Scientist: The target is the mRNA interferase from Parachlamydiales.

Target sequence: MALKKNHPLQGEIWLFDPDPVKGNEIGKKVRPALVVSNNLMNKGASGLIIVVPITSKDKKIPSHIRIDPPEGGVNLSSFAVCEQVRSISKNRLVKRLGKIQSVTVLKEVGSWLNDLLWMDI

Starting minibinder: SSLREELMARFFDDFYRSFRSSGAFRSFPGGSSSSEEDFDEFLERGGAQLFALAMMRAFRDFLEELDALERAQ

A model of the two together, with the target as the first chain:
């Protein structure tokens, strides 16, 4: 028996099984997502991680951070959709694509996530 | 691992456990109408962003407290 542990680390891009959006979709589509949660959370007992979904659509929105091949294992020009940050179960992870090595990409994502926490009334 | 790392790891587990036990997710619009609330269902119904943002905010506040305690020593 071969045991495969999904052990995601911060900065990795994984294909994941997204939440059922409409409940009527058959034949599951996987999507890439960037793991942004701290590794102490990733190893924790909750079984949850925090990710930023990735899309191939360039909507020219400032919070969508560009990632170009071969960065992080993406196959085409991609965008990290920071405002859609969310928790998912590690059980939804399917396959590791790679790890972001660009400090610039990581800092831009981190900056946008940090900005989402500020309340500027 | 350091004391700081131990406290951080406990924070994540404690936040998760507290969030689930508090029933806070039941007040989320579109919450379950059953007598038993399924946290996985909450996450699927749009709660995933709420939980992530709540965790990130609480973690930021926790880190500020840790930094303050370390300065007091």
């Amino acid at each position: 028996m071969a045991l495969k542990k999904n052990h995601p680390l911060q900065g990795e891009i994984w294909l994941f099984d997204p939440d059922p959006v409409k409940g009527n979709e058959i034949g599951k589509k996987v999507r890439p997502a960037l793991v942004v949660s701290n590794n102490l959370m990733n190893k924790g007992a909750s079984g949850l991680i925090i990710v930023v979904p990735i899309t191939s659509k360039d909507k020219k929105i400032p919070s969508h951070i560009r990632i170009d091949p071969p960065e992080g294992g993406v196959n085409l020009s991609s965008f990290a959709v920071c405002e859609q940050v969310r928790s998912i179960s590690k059980n939804r992870l399917v396959k590791r694509l790679g790890k972001i090595q660009s400090v610039t990409v990581l800092k831009e994502v981190g900056s946008w996530l940090n900005d989402l926490l500020w309340m500027d009334i | 691992s350091s004391l700081r790392e131990e406290l951080m790891a406990r924070f994540f587990d404690d936040f998760y456990r507290s969030f689930r036990s508090s029933g806070a997710f039941r007040s989320f619009p579109g919450g379950s109408s059953s007598s038993e609330e399924d946290f996985d269902e909450f996450l699927e119904r749009g709660g995933a962003q709420l939980f992530a943002l709540a965790m990130m905010r609480a973690f930021r506040d926790f880190l500020e407290e840790l930094d303050a305690l370390e300065r007091a020593q």

Colleague: All structures here are computed, and so is every verdict on whether a mutation strengthens, weakens or maintains binding.

Scientist: The first candidate changes the binder's phenylalanine 39 to glutamate. What happens?

Colleague: The modelled interface deteriorates sharply. Phe39, in helix 3, rests against the target's Leu48, whereas with glutamate the binder cannot be placed reliably. A charged carboxylate is probably a poor substitute for an oily ring beside a leucine. The starting design remains our reference, the best so far.

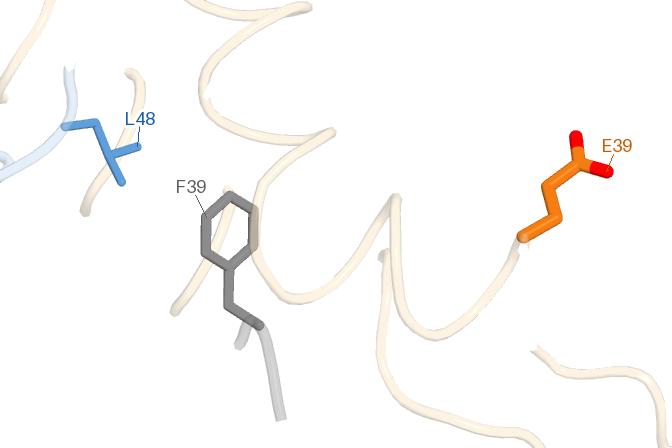
Phenylalanine 39 to glutamate, overlaid on the earlier pose near target Leu48, with the old side chain gray, the new one orange and target residues blue. Only one of the repeated predictions is pictured each time, with dashes for its possible hydrogen bonds; some don't hold up in repeat predictions, and the text doesn't count them.

Scientist: What about phenylalanine 51 to tyrosine, in helix 4?

Colleague: That ranks higher and becomes the reference. Both rings lie against the target's Leu48 and Ser87. Tyrosine keeps the aromatic surface and adds a hydroxyl, which may suit a partly polar spot, but no new hydrogen bond appears to account for the gain.

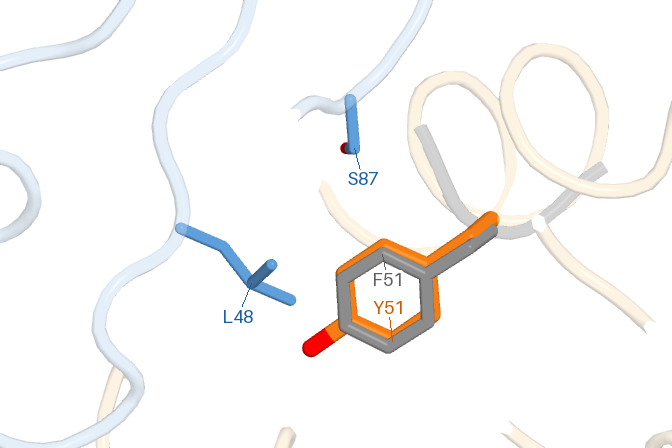
Phenylalanine 51 to tyrosine, with target Leu48 and Ser87.

Scientist: And tyrosine 16 to methionine, in helix 1?

Colleague: It ranks far lower. Methionine still meets the target's Ser46 and Leu48, and binder Ala52 gains contact with Ser87, but binder Asp13 loses its hydrogen bond to the backbone of Ala45. A broad, rigid ring may support this region better than a flexible chain. Tyr16 stays.

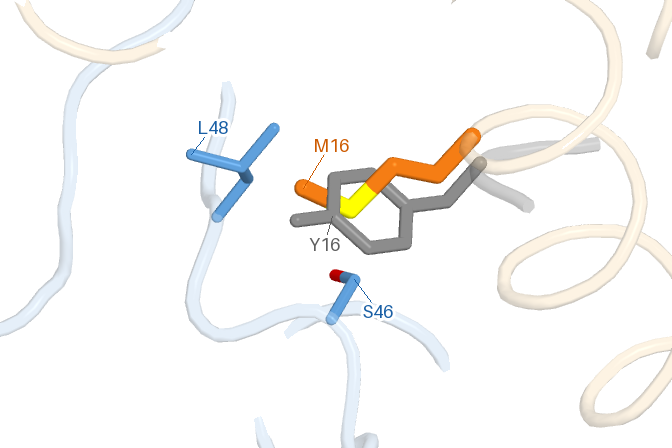
Tyrosine 16 to methionine, beside target Ser46 and Leu48.

Scientist: Suppose we combine arginine 57 to alanine, arginine 60 to lysine and aspartate 61 to glutamate.

Colleague: The ranking is essentially unchanged, so none is kept. All lie in helix 4. Position 57 only grazes the target's Leu117 either way, and position 61 has no stable partner. Lys60 gives up arginine's hydrogen bond to the Leu117 backbone and leans on Trp118 instead, perhaps an even trade.

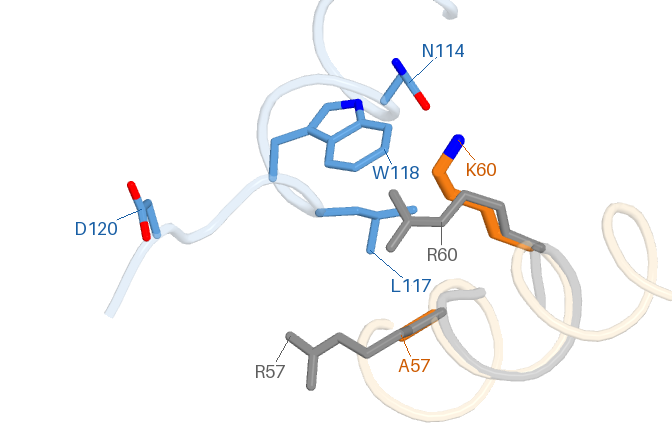
Arginine 60 to lysine and arginine 57 to alanine, with target Asn114, Leu117, Trp118 and Asp120.

Scientist: How about glutamate 44 to tyrosine, leucine 53 to threonine and arginine 57 to glutamate?

Colleague: The modelled interface deteriorates badly, leaving no dependable binding position. In the reference, Glu44 in helix 3 forms a salt bridge with the target's Arg92, Leu53 brushes Val85, Leu116 and Leu117, and Arg57 grazes Leu117. The mutations remove a charge pair, put a polar group near oily residues and reverse a charge, and their effects cannot be separated. We keep the reference.

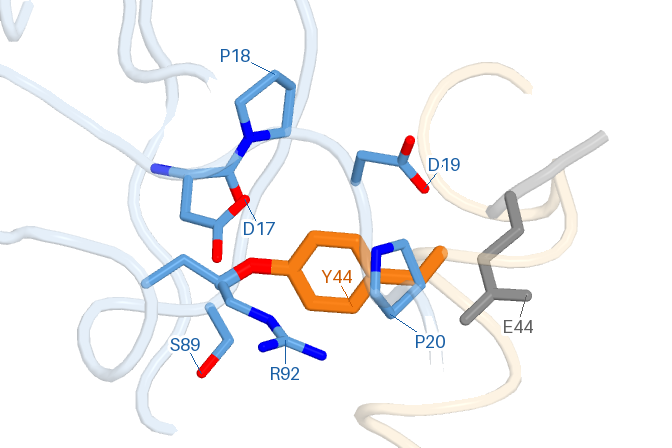
Glutamate 44 to tyrosine, near target Asp19, Pro20 and Arg92.

Scientist: What does glutamine 49 to aspartate do?

Colleague: This candidate ranks much lower, with no trustworthy placement, and is dropped. Gln49, in helix 4, hydrogen-bonds to the backbone of the target's Glu83. Aspartate is shorter, cannot donate a hydrogen bond and brings negative charge toward an acidic residue, any of which could matter.

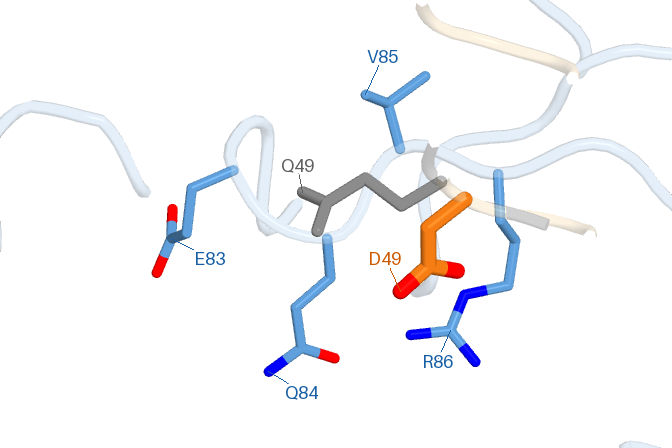
Glutamine 49 to aspartate, with target Glu83, Gln84, Val85 and Arg86.

Scientist: Next is phenylalanine 39 to methionine.

Colleague: The modelled interface improves, and Met39 joins Tyr51 in the reference. In the Tyr51 design, Phe39 no longer holds a steady contact, while methionine reaches the target's Leu48. A flexible, nonpolar chain plausibly adapts to that surface without the charge that glutamate brought. The gain comes despite binder Glu44 now sitting near the similarly charged target Asp19.

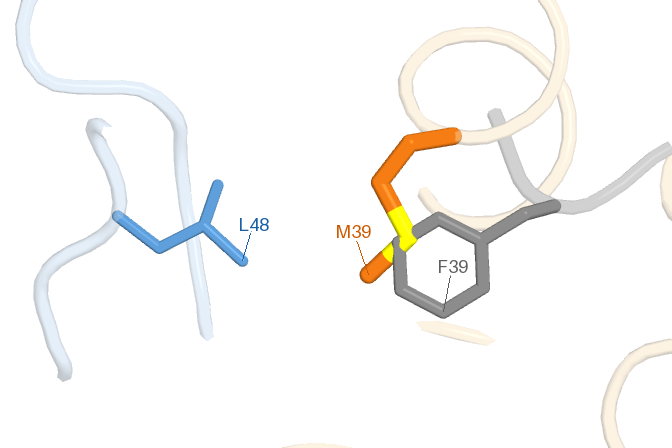
Phenylalanine 39 to methionine, beside target Leu48.

Scientist: And its neighbour in helix 3, aspartate 38 to alanine?

Colleague: It ranks far lower, so Asp38 stays. Neither side chain engages the target consistently, and the only new contact is binder Leu53 against Leu117. The contacts don't explain the drop; aspartate may help the binder hold its own shape.

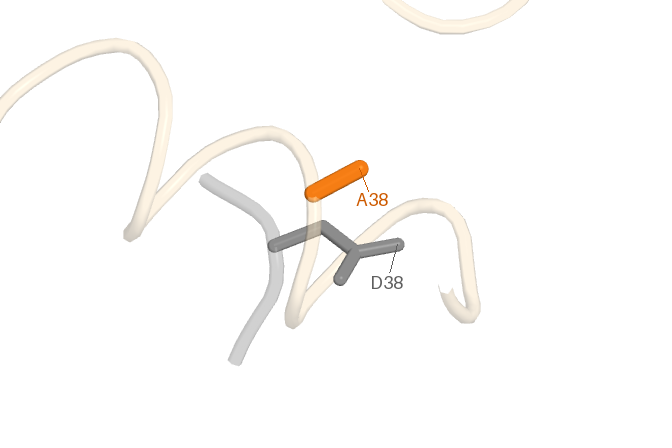
Aspartate 38 to alanine, with no target residue close enough to be drawn.

Scientist: What about methionine 8 to isoleucine?

Colleague: The modelled interface holds steady. Either residue, on helix 1, covers the target's Leu40, suggesting that this spot accepts nonpolar chains of different shapes. With nothing gained, the reference keeps Met8.

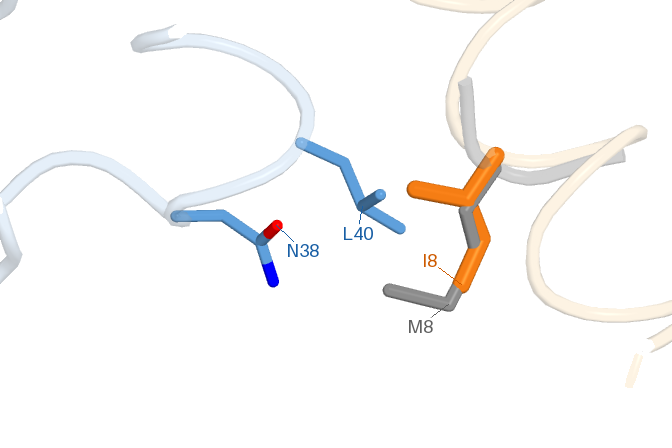
Methionine 8 to isoleucine, with target Asn38 and Leu40.

Scientist: Now take aspartate 13 to tyrosine, tyrosine 51 to phenylalanine and leucine 53 to isoleucine together.

Colleague: Together they rank much lower, and the binder's position becomes uncertain. They replace the aspartate that bonds to the target's Ala45 backbone, undo the earlier gain beside Leu48 and Ser87, and reshape a light contact with Val85, Leu116 and Leu117. The reversal at 51 probably costs something, but the large drop cannot be assigned to any one mutation. None is kept.

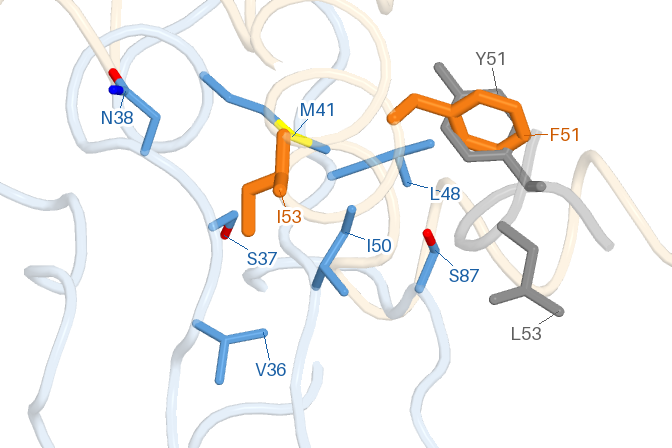
Leucine 53 to isoleucine and tyrosine 51 to phenylalanine, overlaid on the earlier pose near target Met41, Leu48, Ile50 and Ser87.

Scientist: How does alanine 48 to glutamine fare?

Colleague: The modelled interface deteriorates severely, and the mutation is discarded. The binder's Ala48, in helix 4, makes a backbone-to-backbone hydrogen bond with Ser87 on a target strand. With glutamine, no convincing arrangement emerges. Such a bond needs the main chains close together, so a long side chain probably gets in the way.

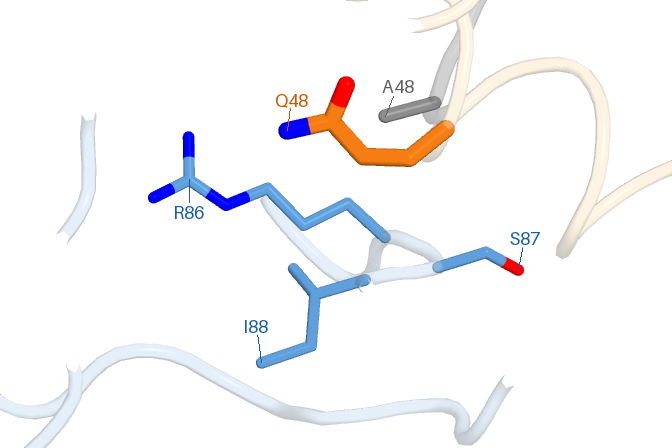
Alanine 48 to glutamine, overlaid on the earlier pose beside target Arg86, Ser87 and Ile88.

Scientist: And aspartate 13 to asparagine, glutamate 44 to arginine and glutamine 49 to aspartate?

Colleague: That set ranks far lower too, without a reliable placement, and the reference stands. It alters the residues that bond to the target's Ala45 and Glu83 backbones, and reverses the charge of Glu44, which pairs with Arg92 but lies near Asp19. Asp49 was already very damaging alone, so this says little about the other mutations.

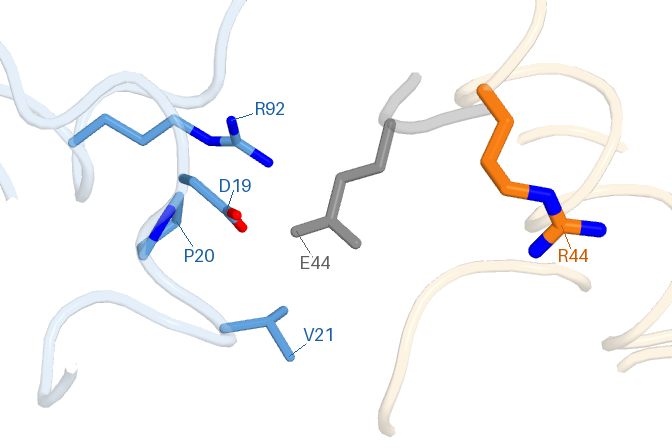
Glutamate 44 to arginine, overlaid on the earlier pose near target Asp19, Pro20, Val21 and Arg92.

Scientist: What if arginine 60 to lysine is made by itself?

Colleague: The candidate ranks level with the reference. Arg60 here rests on the target's Leu117, while lysine hydrogen-bonds to Asn114 and lies against Trp118. Binder Glu44 also loses its close approach to Asp19. Either long, positive side chain seems to find partners, and Arg60 is retained.

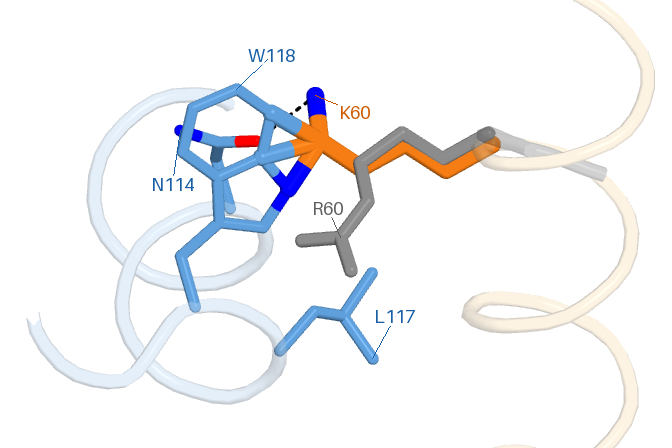
Arginine 60 to lysine, with target Asn114, Leu117 and Trp118.

Scientist: And arginine 57 to tyrosine?

Colleague: The modelled interface deteriorates markedly, so Arg57 stays. In this reference it forms a salt bridge with the target's Asp120, which tyrosine exchanges for contact with Met119. Elsewhere, binder Leu43 gains Leu48 and Arg60 gains Trp118, but Tyr51 loses Ser87. Alanine was tolerated at 57 in an earlier combination, so the ring's bulk may matter as well as the missing charge.

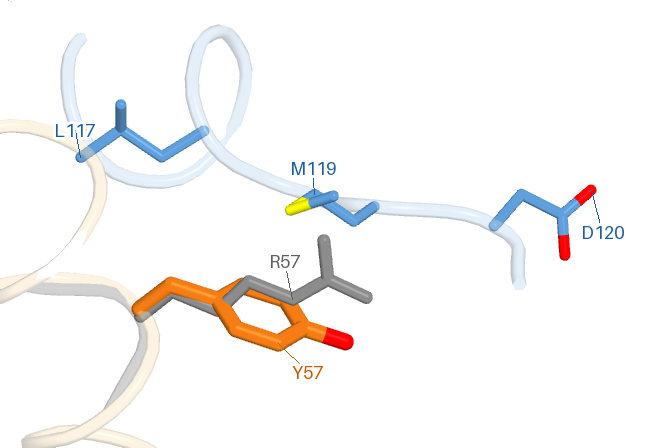
Arginine 57 to tyrosine, near target Leu117, Met119 and Asp120.

Scientist: Consider glutamate 36 to alanine, glutamate 44 to arginine and alanine 48 to glycine.

Colleague: This one ranks higher, and all three enter the reference. Position 36, in helix 3, has no regular target contact before or after. Arg44 lies against the target's Pro20 and removes the repulsion with Asp19, though it now has a like charge nearby in Arg92. Binder Asp40 takes over the salt bridge to Arg92.

Gly48 keeps the backbone bond to Ser87, and binder Leu43 settles onto Leu48 and Ser87. Meanwhile, Gln49 loses its bond to Glu83 and binder Met56 loses Leu113. Glycine may allow a closer fit, consistent with the glutamine result, but the credit belongs to the set.

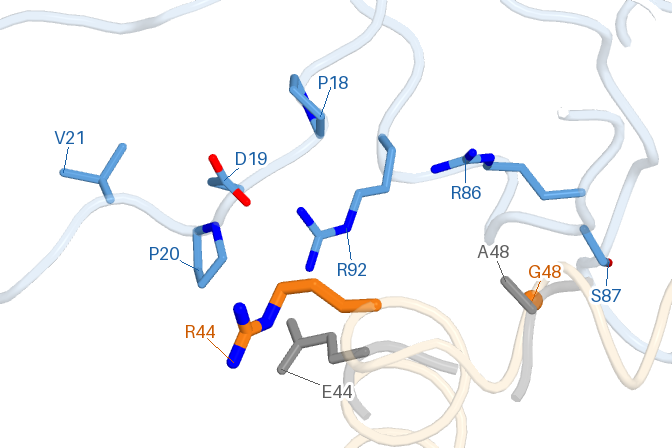
Glutamate 44 to arginine and alanine 48 to glycine, with target Asp19, Pro20, Ser87 and Arg92.

Scientist: What happens with leucine 43 to arginine?

Colleague: It ranks far lower and is not kept. Leu43, in helix 3, nestles against the target's Leu48, Ser87 and Ile88, while the arginine version finds no credible position. A long, charged side chain probably cannot fit this largely nonpolar patch.

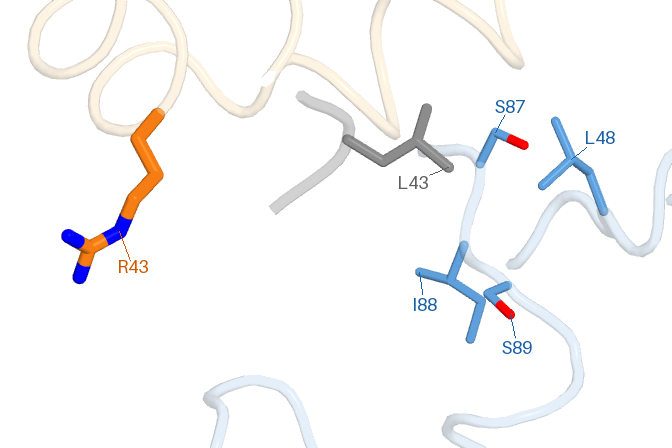
Leucine 43 to arginine, overlaid on the earlier pose with target Leu48, Ser87, Ile88 and Ser89.

Scientist: How about serine 32 to arginine, serine 33 to glutamate and phenylalanine 59 to glutamate?

Colleague: The modelled interface deteriorates greatly, with the binder's placement unresolved, so the reference is unchanged. Neither the loop serines nor Phe59 in helix 4 has a lasting target contact, so the contacts offer no explanation. Swapping an aromatic ring for a charge might disturb the binder's fold, but that mutation is not isolated here.

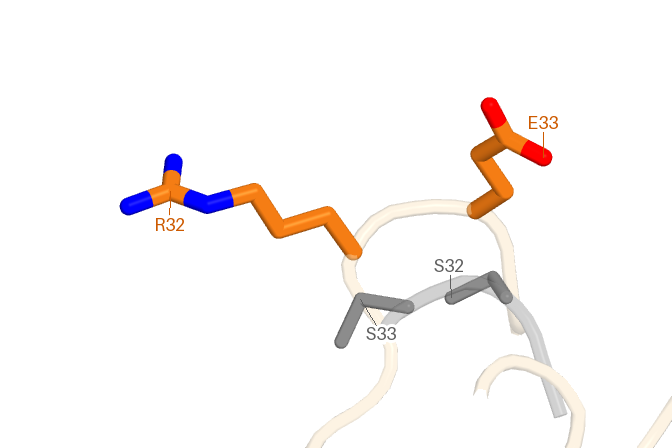
Serine 32 to arginine and serine 33 to glutamate, overlaid on the earlier pose, with no target residue close enough to be drawn.

Scientist: And tyrosine 16 to arginine?

Colleague: Much lower in rank, so Tyr16 remains. Arginine still reaches the target's Ser46 and Leu48, but binder Glu5 loses Leu40, Asp40 loses Arg92 and Leu43 loses Leu48. Gln49 regaining Glu83 and Leu53 meeting Leu117 evidently don't compensate. As with methionine, touching the same residues is not enough, which suggests the ring's shape matters.

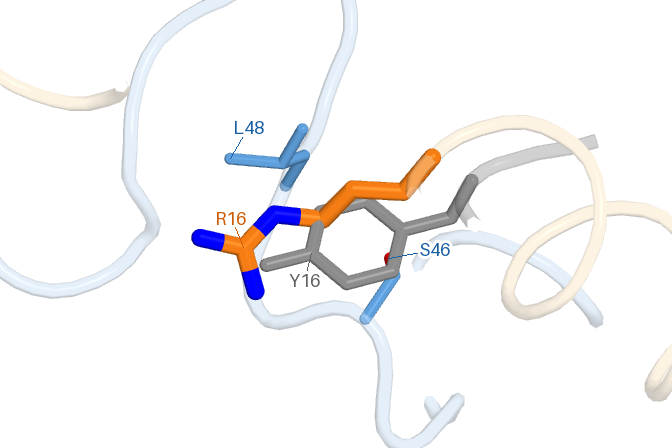
Tyrosine 16 to arginine, beside target Ser46 and Leu48.

Scientist: What does arginine 60 to lysine do in the present reference?

Colleague: It makes no appreciable difference to the ranking and is not adopted. Arginine skims the target's Leu117 and Trp118, and lysine only skims Asn114. Binder Arg44 trades Pro20 for a salt bridge with Asp19, while Met56 loses Ile50. Position 60 appears peripheral enough to accept either residue.

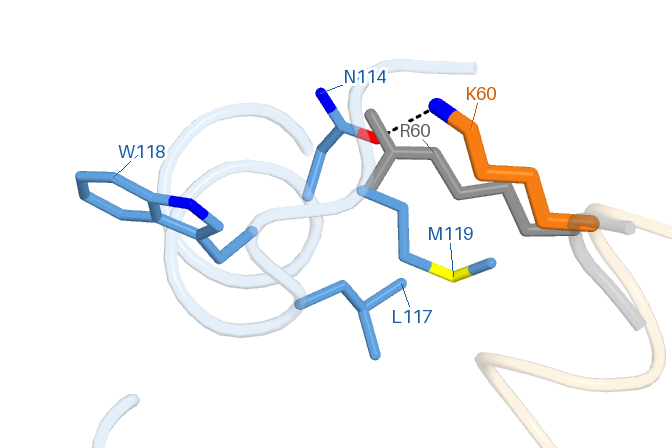
Arginine 60 to lysine, with target Asn114, Leu117, Trp118 and Met119.

Scientist: Which design is best overall?

Colleague: The one carrying Ala36, Met39, Arg44, Gly48 and Tyr51. It ranks far higher than the start, and its interface is predicted with confidence.

Final sequence: SSLREELMARFFDDFYRSFRSSGAFRSFPGGSSSSAEDMDEFLRRGGGQLYALAMMRAFRDFLEELDALERAQ

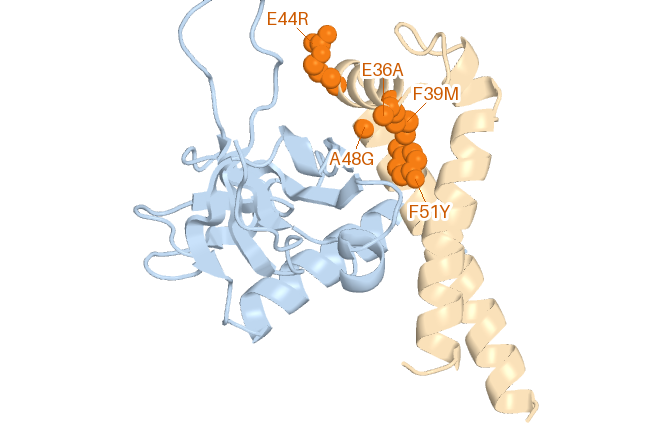
The final complex, with the target pale blue, the binder pale orange and side chains that differ from the start as orange spheres.

Scientist: So what does this target want from a binder?

Colleague: The predictions favor close, mostly nonpolar coverage around the target's Leu48, supplied by the binder's Leu43 and its tyrosines at 16 and 51. Methionine is favored at 39, although its own contact is not prominent in the final complex. Binder Met8 and Phe12 cover the target's Leu40, with isoleucine also acceptable at 8. Ala52, Met55 and Met56 gather around Ile50, extending to Met41, Val85 and Leu117, though these binder positions were never varied.

Among the polar contacts, the predictions favor a tiny residue at binder position 48 for the backbone bond to Ser87, and glutamine over aspartate at 49, which ends up against Arg86. Binder Asp13 bonds to the Ala45 backbone, and Asp40 pairs with Arg92. Arg44 beside Pro20 is supported only as part of its combination, and position 60 takes arginine or lysine.

They disfavor glutamate at binder position 39, arginine at 43, a long side chain at 48, tyrosine at 57 and flexible replacements for Tyr16. They also favor keeping Asp38, a reminder that a residue can matter without steadily touching the target.